Target, an mRNA interferase from Clostridiaceae: MKIYRNSIIMVDFGELQGSVQKGIRPGVVIQNDIGNKYSTTTIVVPITGRIKKTLPTHHELSSKNYCCLKCDSTILAEQVITISKEQILDIIGHLRDEDEFKLNEILAISMNIKTTEI

Starting binder, a nanobody of 121 residues: EVQLVESGGGLVQAGGSLRLSCAASGFTVSKARMDWYRQAPGKQRVVVASIFTRGTTIYSNSVKGRFTISRDNAKNTVYLQMNSLKPEDTAVYYCAALKYDYDVRRSYGYWGQGTQVTVSS

The predicted pose of the binder on its target:
């Protein structure tokens, strides 16, 4: 299975990994592509259904733009998790460029990363 | 051209069974996520069962234990076995496919025309 940064995947998060997200649900791959090619693990953030109260680490995805999503959904960049590639059930999509840009912003907020212009 | 054709719907008494079929053409069912959705009158279309490319299945809580999704790769067909049917299962049932294209990194969704299932009390 070939995954890339910004791939949308279906993941079996299970019950006991200490994740606030459980069971089978979508996620976004945030690991770099060297790691995605060579590691047995990857790094993801979960996607969940619409949330009424959002955080600065959240970004909404419209189901009009993503046929792979059952409803309008939210990326939760504060819930970063390393998973085994064996937990990946399917690749179901890929982020659009504008959503990739927003993902990078909310990850920087979540991890307290200061962006530096060069 | 991708086509999905559902069949096997009809009228059935509560407690009865039906098997829906979804014949696919233009792609291989084992290389796509295949779903069954249903739409009751006046309600939104909702997923009831899915089978992933790796063969893992999931079910909505309302049908878990009663419905079974399966596929026959030789016939390029997906099935929904519906047991212990209830009046609230009355709906149009749709087959859907989600194909992922690795080259363009994009997914495509396809739908069948639907088949009516009516469960009388």
């Amino acid at each position: 299975m070939k995954i890339y940064r910004n791939s949308i995947i279906m993941v079996d998060f299970g019950e006991l990994q200490g994740s606030v997200q459980k069971g089978i649900r979508p996620g976004v791959v945030i690991q770099n592509d060297i790691g995605n090619k060579y590691s047995t693990t990857t790094i993801v953030v979960p996607i969940t259904g619409r949330i009424k109260k959002t955080l600065p680490t959240h970004h909404e995805l419209s189901s009009k733009n993503y046929c792979c999503l059952k409803c309008d959904s939210t990326i939760l960049a504060e819930q970063v998790i390393t998973i085994s590639k064996e937990q990946i059930l399917d690749i179901i999509g890929h982020l659009r460029d504008e959503d990739e840009f927003k993902l990078n912003e909310i990850l920087a907020i979540s991890m307290n990363i200061k962006t530096t212009e060069i | 051209e991708v086509q999905l054709v559902e069949s096997g719907g009809g009228l059935v008494q509560a407690g009865g069974s039906l098997r829906l079929s979804c014949a696919a053409s233009g792609f291989t069912v084992s290389k796509a996520r295949m779903d069954w959705y249903r739409q009751a009158p006046g309600k939104q279309r909702v997923v009831v069962a899915s089978i992933f490319t790796r063969g893992t299945t999931i079910y909505s809580n309302s049908v878990k234990g009663r419905f079974t999704i399966s596929r026959d790769n030789a016939k390029n067909t997906v099935y929904l076995q519906m047991n212990s049917l209830k009046p609230e299962d009355t709906a149009v049932y749709y087959c859907a496919a989600l194909k992922y294209d690795y080259d363009v990194r994009r997914s495509y969704g396809y739908w069948g025309q639907g088949t009516q299932v009516t469960v009388s009390s």

The site centred on a target strand running from Leu89 to His94. The binder's CDR2 met one end, where Phe52 lay against target Met10, Leu89 and Asp90. CDR3 covered the other end and reached target Lys2, Tyr4, Cys67 and Cys68 in the nearby loops. Residues are numbered sequentially along each chain, without an antibody numbering scheme. All structures and binding outcomes described here were computed, and none was measured.

In simulations of the complex, the p.Leu98Ile/p.Tyr100Ile mutant bound far less favorably than the parent sequence, meaning the best design at that stage. In CDR3, Leu98 had rested against target Cys67, Cys68 and Ile92, and Tyr100 against target Ile91 and Gly93. The mutant could not be placed reliably. Beta-branched side chains may fit these surfaces poorly, but the two effects could not be separated.

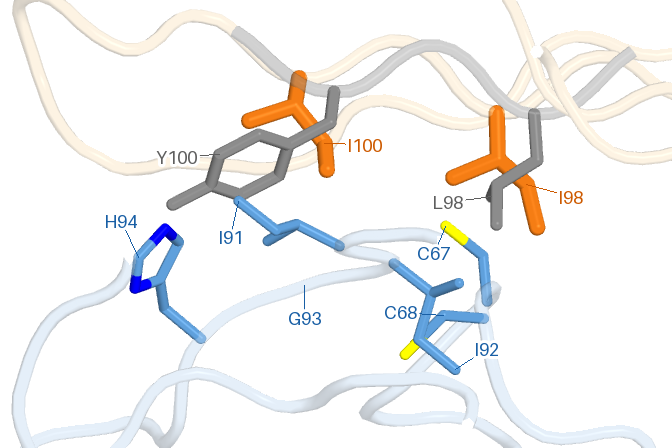
The p.Leu98Ile/p.Tyr100Ile edits, with old side chains in gray, new ones in orange, and target residues including Cys67, Ile91 and Ile92 in blue. Only one of the repeated predictions is pictured each time, with dashes for its possible hydrogen bonds; only those that persist from model to model count as bonds in the text.

With p.Tyr100Thr/p.Tyr108His in place, predicted binding was much weaker than for the parent sequence, and no dependable complex emerged. Binder Tyr108 had only grazed target Cys67, so removal of the Tyr100 ring from target Ile91 and Gly93 seemed the likelier cause.

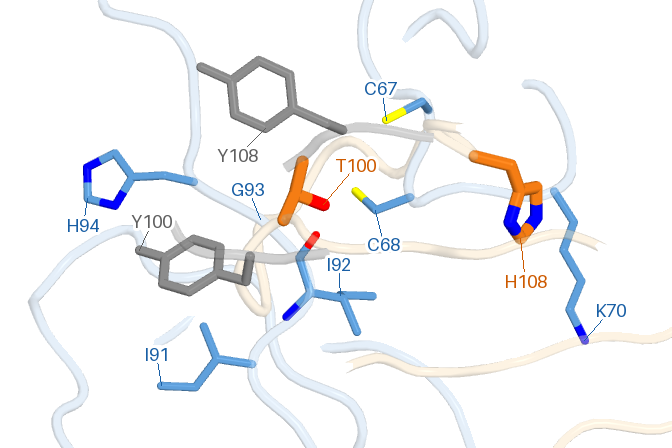
The p.Tyr100Thr/p.Tyr108His edits laid onto the parent's pose, near target Cys67, Ile91 and Gly93.

Binding of the p.Tyr102Phe mutant was modelled as essentially unchanged, and the edit was not kept. Without its hydroxyl, this CDR3 ring still met target Ile91 but no longer Lys2. Elsewhere, binder Thr53 gained a hydrogen bond to the target Leu89 backbone and binder Arg54 a salt bridge with target Glu86, with no net benefit.

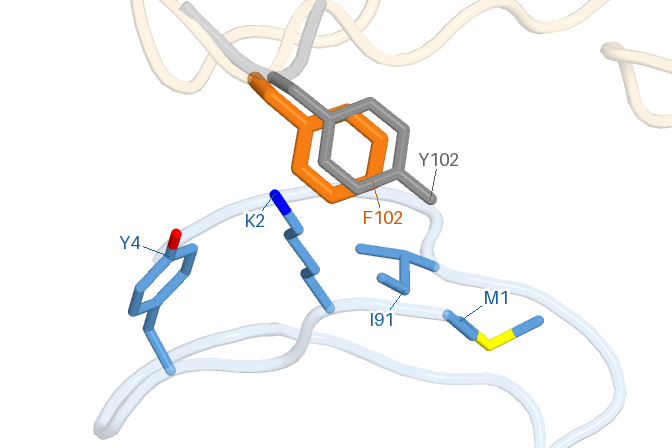
The p.Tyr102Phe edit beside target Met1, Lys2, Tyr4 and Ile91.

In our computational screen, p.Thr53Asn was predicted to leave binding about the same. In CDR2, Thr53 had lain against target Asp90 and made both backbone and side-chain hydrogen bonds to it. Asparagine lost the backbone bond but preserved the rest, suggesting that another small polar residue could serve. Threonine was retained.

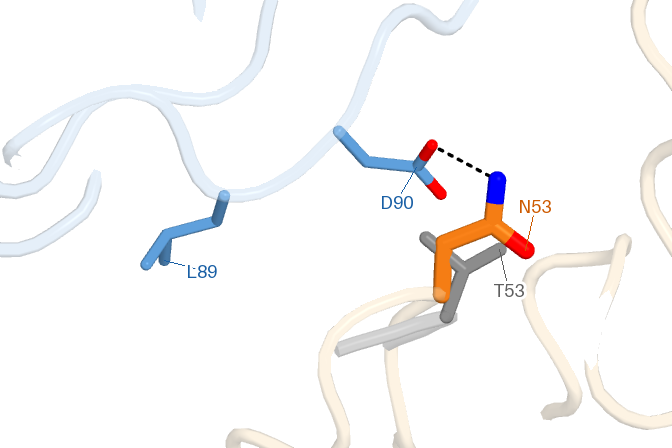
The p.Thr53Asn edit beside target Leu89 and Asp90.

In the simulated complex, p.Leu98Phe/p.Tyr100Thr bound far less favorably than the parent sequence. Its position on the target was too uncertain to assign contacts. Phenylalanine may have crowded the patch formed by target Cys67, Cys68 and Ile92, although the loss of binder Tyr100 was again a sufficient possible explanation.

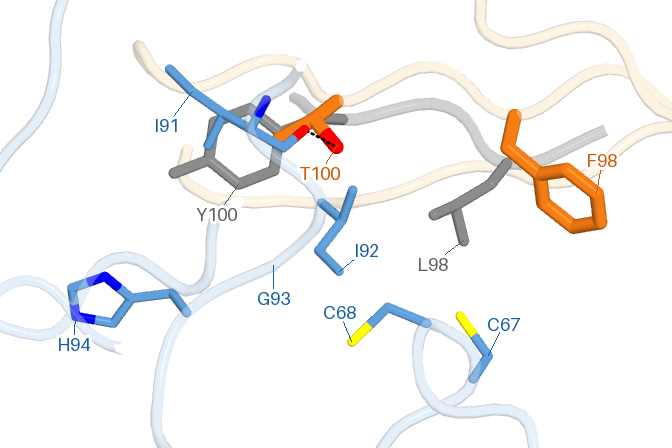
The p.Leu98Phe/p.Tyr100Thr edits with target Cys67, Cys68 and Ile91 to His94.

With p.Ile58Trp in place, computed binding was stronger, and this mutant became the parent sequence. Ile58 of CDR2 had skimmed target Ile24 and Lys70, whereas tryptophan lightly touched Ile24 alone. Binder Thr53 also gained a hydrogen bond to the target Leu89 backbone. The large ring may have helped seat CDR2, but that bond had appeared without benefit in p.Tyr102Phe, so the contacts did not fully explain the gain.

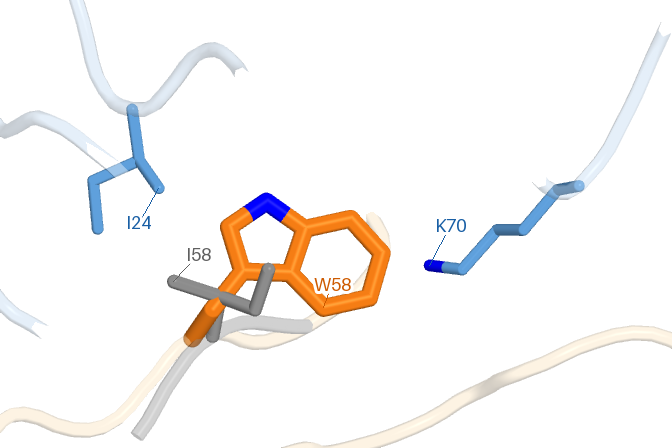
The p.Ile58Trp edit beside target Ile24 and Lys70.

Predicted binding of the p.Tyr102Asn/p.Ser107Gly mutant was severely impaired. Binder Asn102 stayed against target Ile91 and formed a hydrogen bond to the target Lys2 backbone. Glycine, however, lost the bond from binder Ser107 to the target Ile92 backbone and made no lasting contact. Binder Arg105 also left target Tyr4, while binder Tyr100 reached target Ile92. A missing anchor and a more flexible CDR3 were plausible causes, though neither edit was isolated.

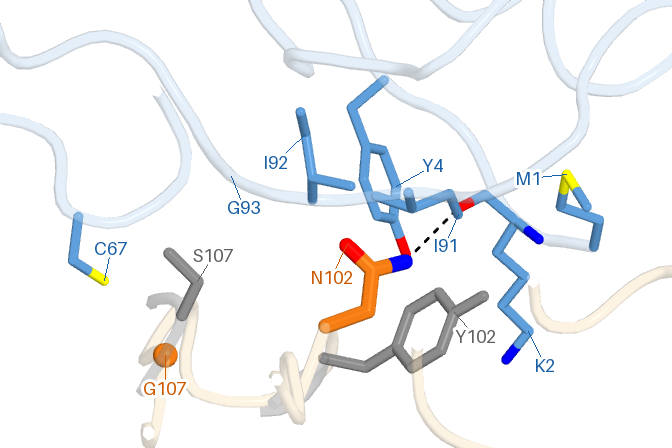
The p.Tyr102Asn/p.Ser107Gly edits near target Lys2, Tyr4, Ile91 and Ile92.

The p.Arg54Met/p.Thr56Tyr edits were predicted to weaken binding greatly. In the parent sequence, binder Arg54 hydrogen-bonded to the backbone of target Lys85, Glu86 and Ile88 and lay against Met1, Glu86 and Leu89. Binder Thr56 also touched target Leu89. The mutant had no reliable placement. Methionine's side chain cannot donate such bonds, and tyrosine may have been too bulky, so either edit could have been responsible.

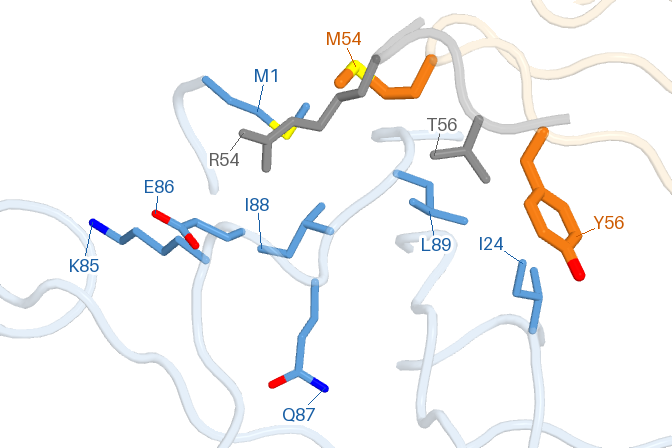
The p.Arg54Met/p.Thr56Tyr edits with target Met1, Ile24 and Lys85 to Leu89.

In simulations, p.Arg54Tyr alone bound far less favorably than the parent sequence, and its binding geometry remained unresolved. A change at this CDR2 position was thus enough to disrupt the modelled complex. A rigid, neutral ring probably could not replace a flexible cation among the backbone carbonyls where the target's Lys85 and Glu86 helical turn ended.

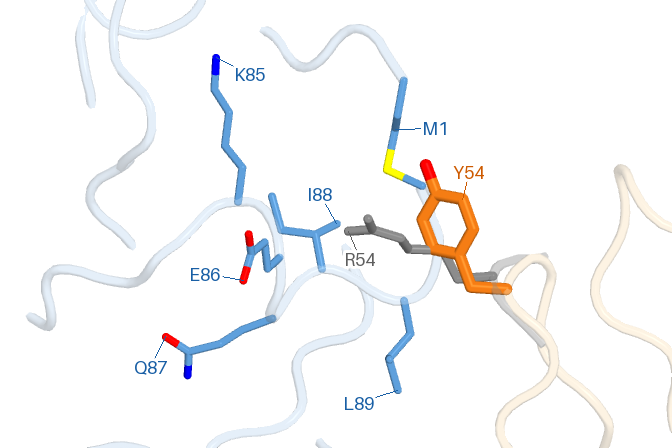
The p.Arg54Tyr edit near target Lys85, Glu86, Ile88 and Leu89.

With p.Thr57Ser/p.Leu98Phe in place, modelled binding was much weaker. Binder residue 57 only brushed target Ile24 in either form. By contrast, Phe98 gave up leucine's packing against target Cys67, Cys68 and Ile92 for a glancing contact with Cys67. Binder Tyr102 moved from target Lys2 and Ile91 to Tyr4, binder Tyr100 added target Ile92 and His94, and binder Thr53 lost its backbone bond to target Asp90. This pattern suggested, without proving, that the larger ring displaced CDR3.

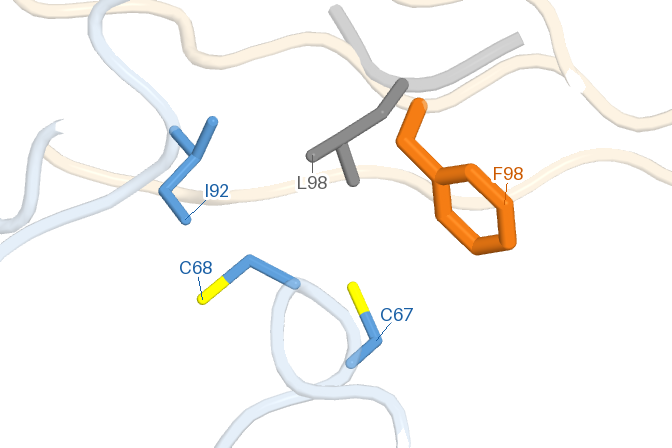
The p.Leu98Phe edit beside target Cys67, Cys68 and Ile92.

Computed binding of the p.Arg33Tyr mutant was improved, and the edit was carried forward. Arg33 in CDR1 had made only marginal contact with target Met10, Cys68, Lys70, Asp90 and Ile92. Tyrosine settled against Met10 and Ile92 and hydrogen-bonded to Lys70, although binder Arg54 lost contact with target Met1. A ring tipped with a hydroxyl appeared to suit this hydrophobic patch bordered by lysine, where arginine's positive charge may have been unfavorable.

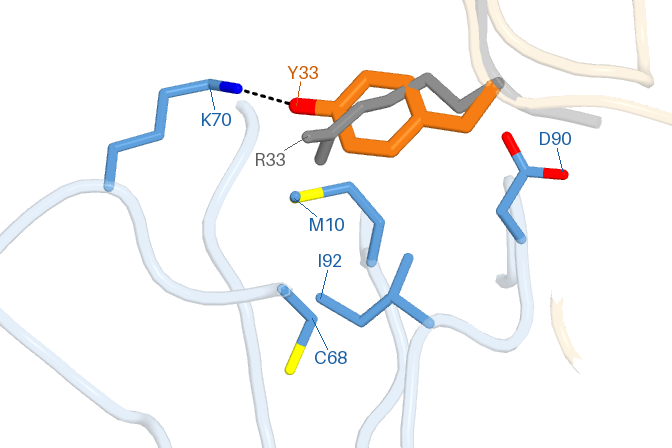
The p.Arg33Tyr edit among target Met10, Cys68, Lys70, Asp90 and Ile92.

In our screen, p.Arg54Lys/p.Gly109Ala was predicted to strengthen binding, and both edits entered the parent sequence. Lysine kept the hydrogen bonds to the backbone of target Glu86 and Ile88 but lost arginine's packing against Glu86 and Leu89. In CDR3, alanine's methyl group rested on target Cys67, which glycine had scarcely reached. The gain could not be assigned to either edit, but it was consistent with a preference for a flexible cation at position 54.

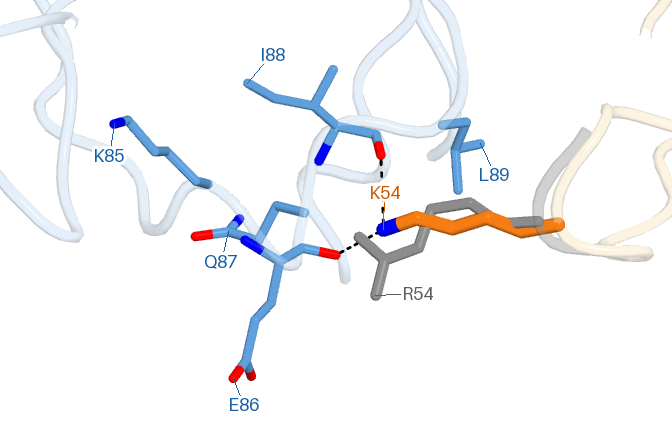
The p.Arg54Lys edit beside target Lys85 to Leu89.

In the simulated complex, p.Tyr102Glu bound about as favorably as the parent sequence and was not adopted. Tyrosine's packing against target Lys2 and Ile91 gave way to a faint contact with Lys2, with no salt bridge despite the opposite charges. Binder Tyr100 gained contact with target Ile92. This tolerance pointed toward the serine edit as the more damaging part of p.Tyr102Asn/p.Ser107Gly.

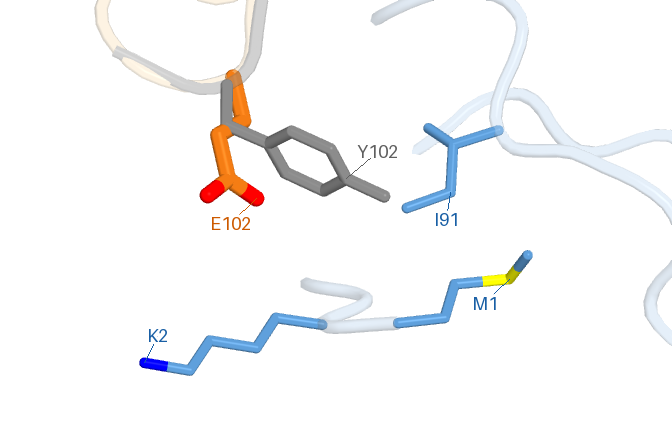
The p.Tyr102Glu edit beside target Met1, Lys2 and Ile91.

With p.Ser107Asp in place, predicted binding was far weaker than for the parent sequence. Aspartate lay against target Cys67 and binder Tyr100 reached target His94, but the hydrogen bond to the target Ile92 backbone disappeared. Unlike a hydroxyl, a carboxylate cannot donate a hydrogen bond. Since glycine had also forfeited this bond, its loss offered the simplest explanation for both mutants.

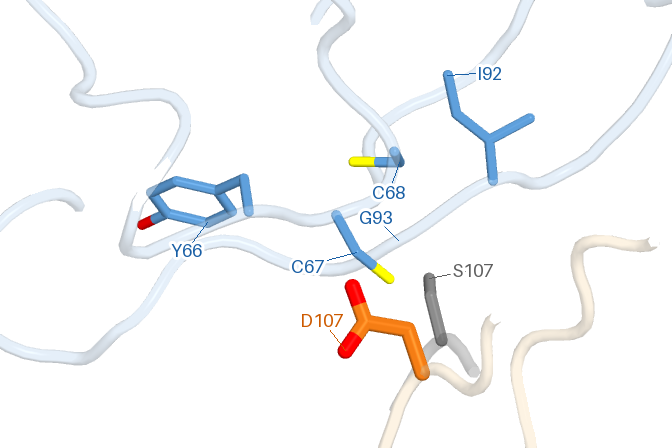
The p.Ser107Asp edit near target Cys67, Cys68, Ile92 and Gly93.

Binding of the p.Ala32Gly mutant was computed to be largely unchanged, so alanine remained. Neither residue at this CDR1 position made persistent contact with the target. Binder Tyr33 gained packing against target Asp90, while binder Thr53 lost its own packing there and its bond to the target Leu89 backbone, with no evident net effect.

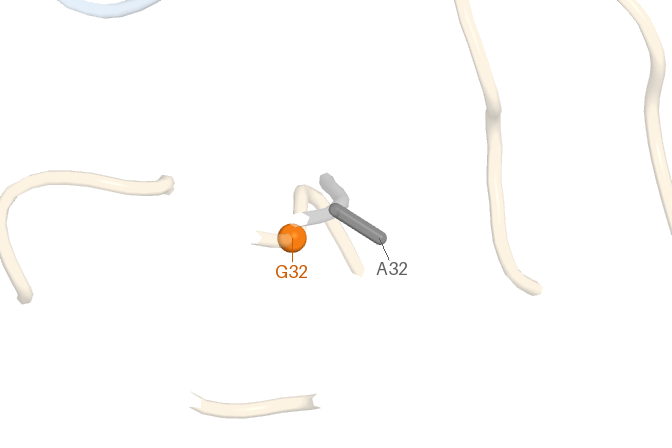
The p.Ala32Gly edit, with no target residue close enough to be drawn.

The p.Tyr100Phe edit was predicted to leave binding about the same and was not kept. Phenylalanine preserved the contacts with target Ile91 and Gly93 and added His94. The hydroxyl therefore seemed dispensable. Together with the paired isoleucine and threonine edits, this suggested that the strand favored a flat ring, which could lie close over target Gly93.

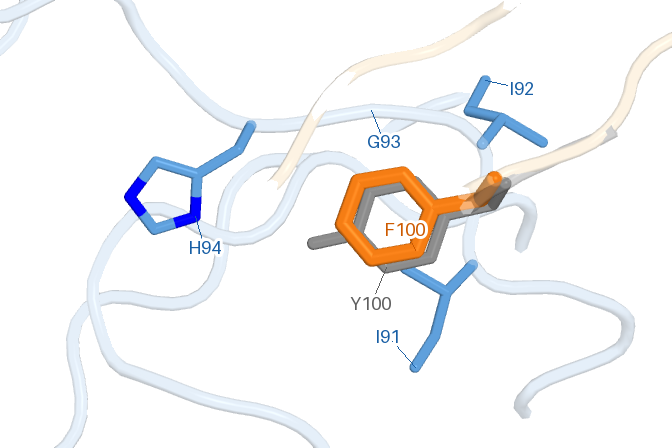
The p.Tyr100Phe edit beside target Ile91 to His94.

The best design overall carried p.Arg33Tyr/p.Arg54Lys/p.Ile58Trp/p.Gly109Ala. It was predicted to bind far more favorably than the starting nanobody, and its interface was modelled with confidence.

Final sequence: EVQLVESGGGLVQAGGSLRLSCAASGFTVSKAYMDWYRQAPGKQRVVVASIFTKGTTWYSNSVKGRFTISRDNAKNTVYLQMNSLKPEDTAVYYCAALKYDYDVRRSYAYWGQGTQVTVSS

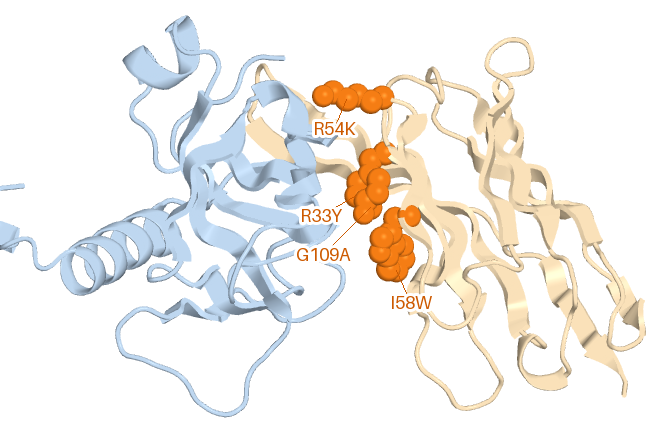
The whole final complex, with the target in pale blue, the binder in pale orange and side chains that differ from the start as orange spheres.

The predictions favored a binder that combined hydrophobic packing around the target's Leu89 to His94 strand with hydrogen bonds to its backbone. Aromatic binder residues Tyr33, Phe52 and Trp58 together covered target Met10, Ile24, Leu89 and Ile92, while binder Tyr33, Asp35 and Tyr37 supplied polar partners for target Lys70. In CDR2, the preference was for a small polar residue at 53, facing target Asp90, and lysine or arginine at 54. In CDR3, it was for leucine at 98, an aromatic ring at 100 and serine at 107, with alanine at 109 possibly helping against target Cys67. Binder position 102 accepted phenylalanine or glutamate, and position 32 accepted glycine. The predictions argued most directly against tyrosine at 54 and aspartate at 107. On the less certain evidence of paired edits, they also disfavored methionine at 54, glycine at 107, phenylalanine or isoleucine at 98, and beta-branched residues at 100.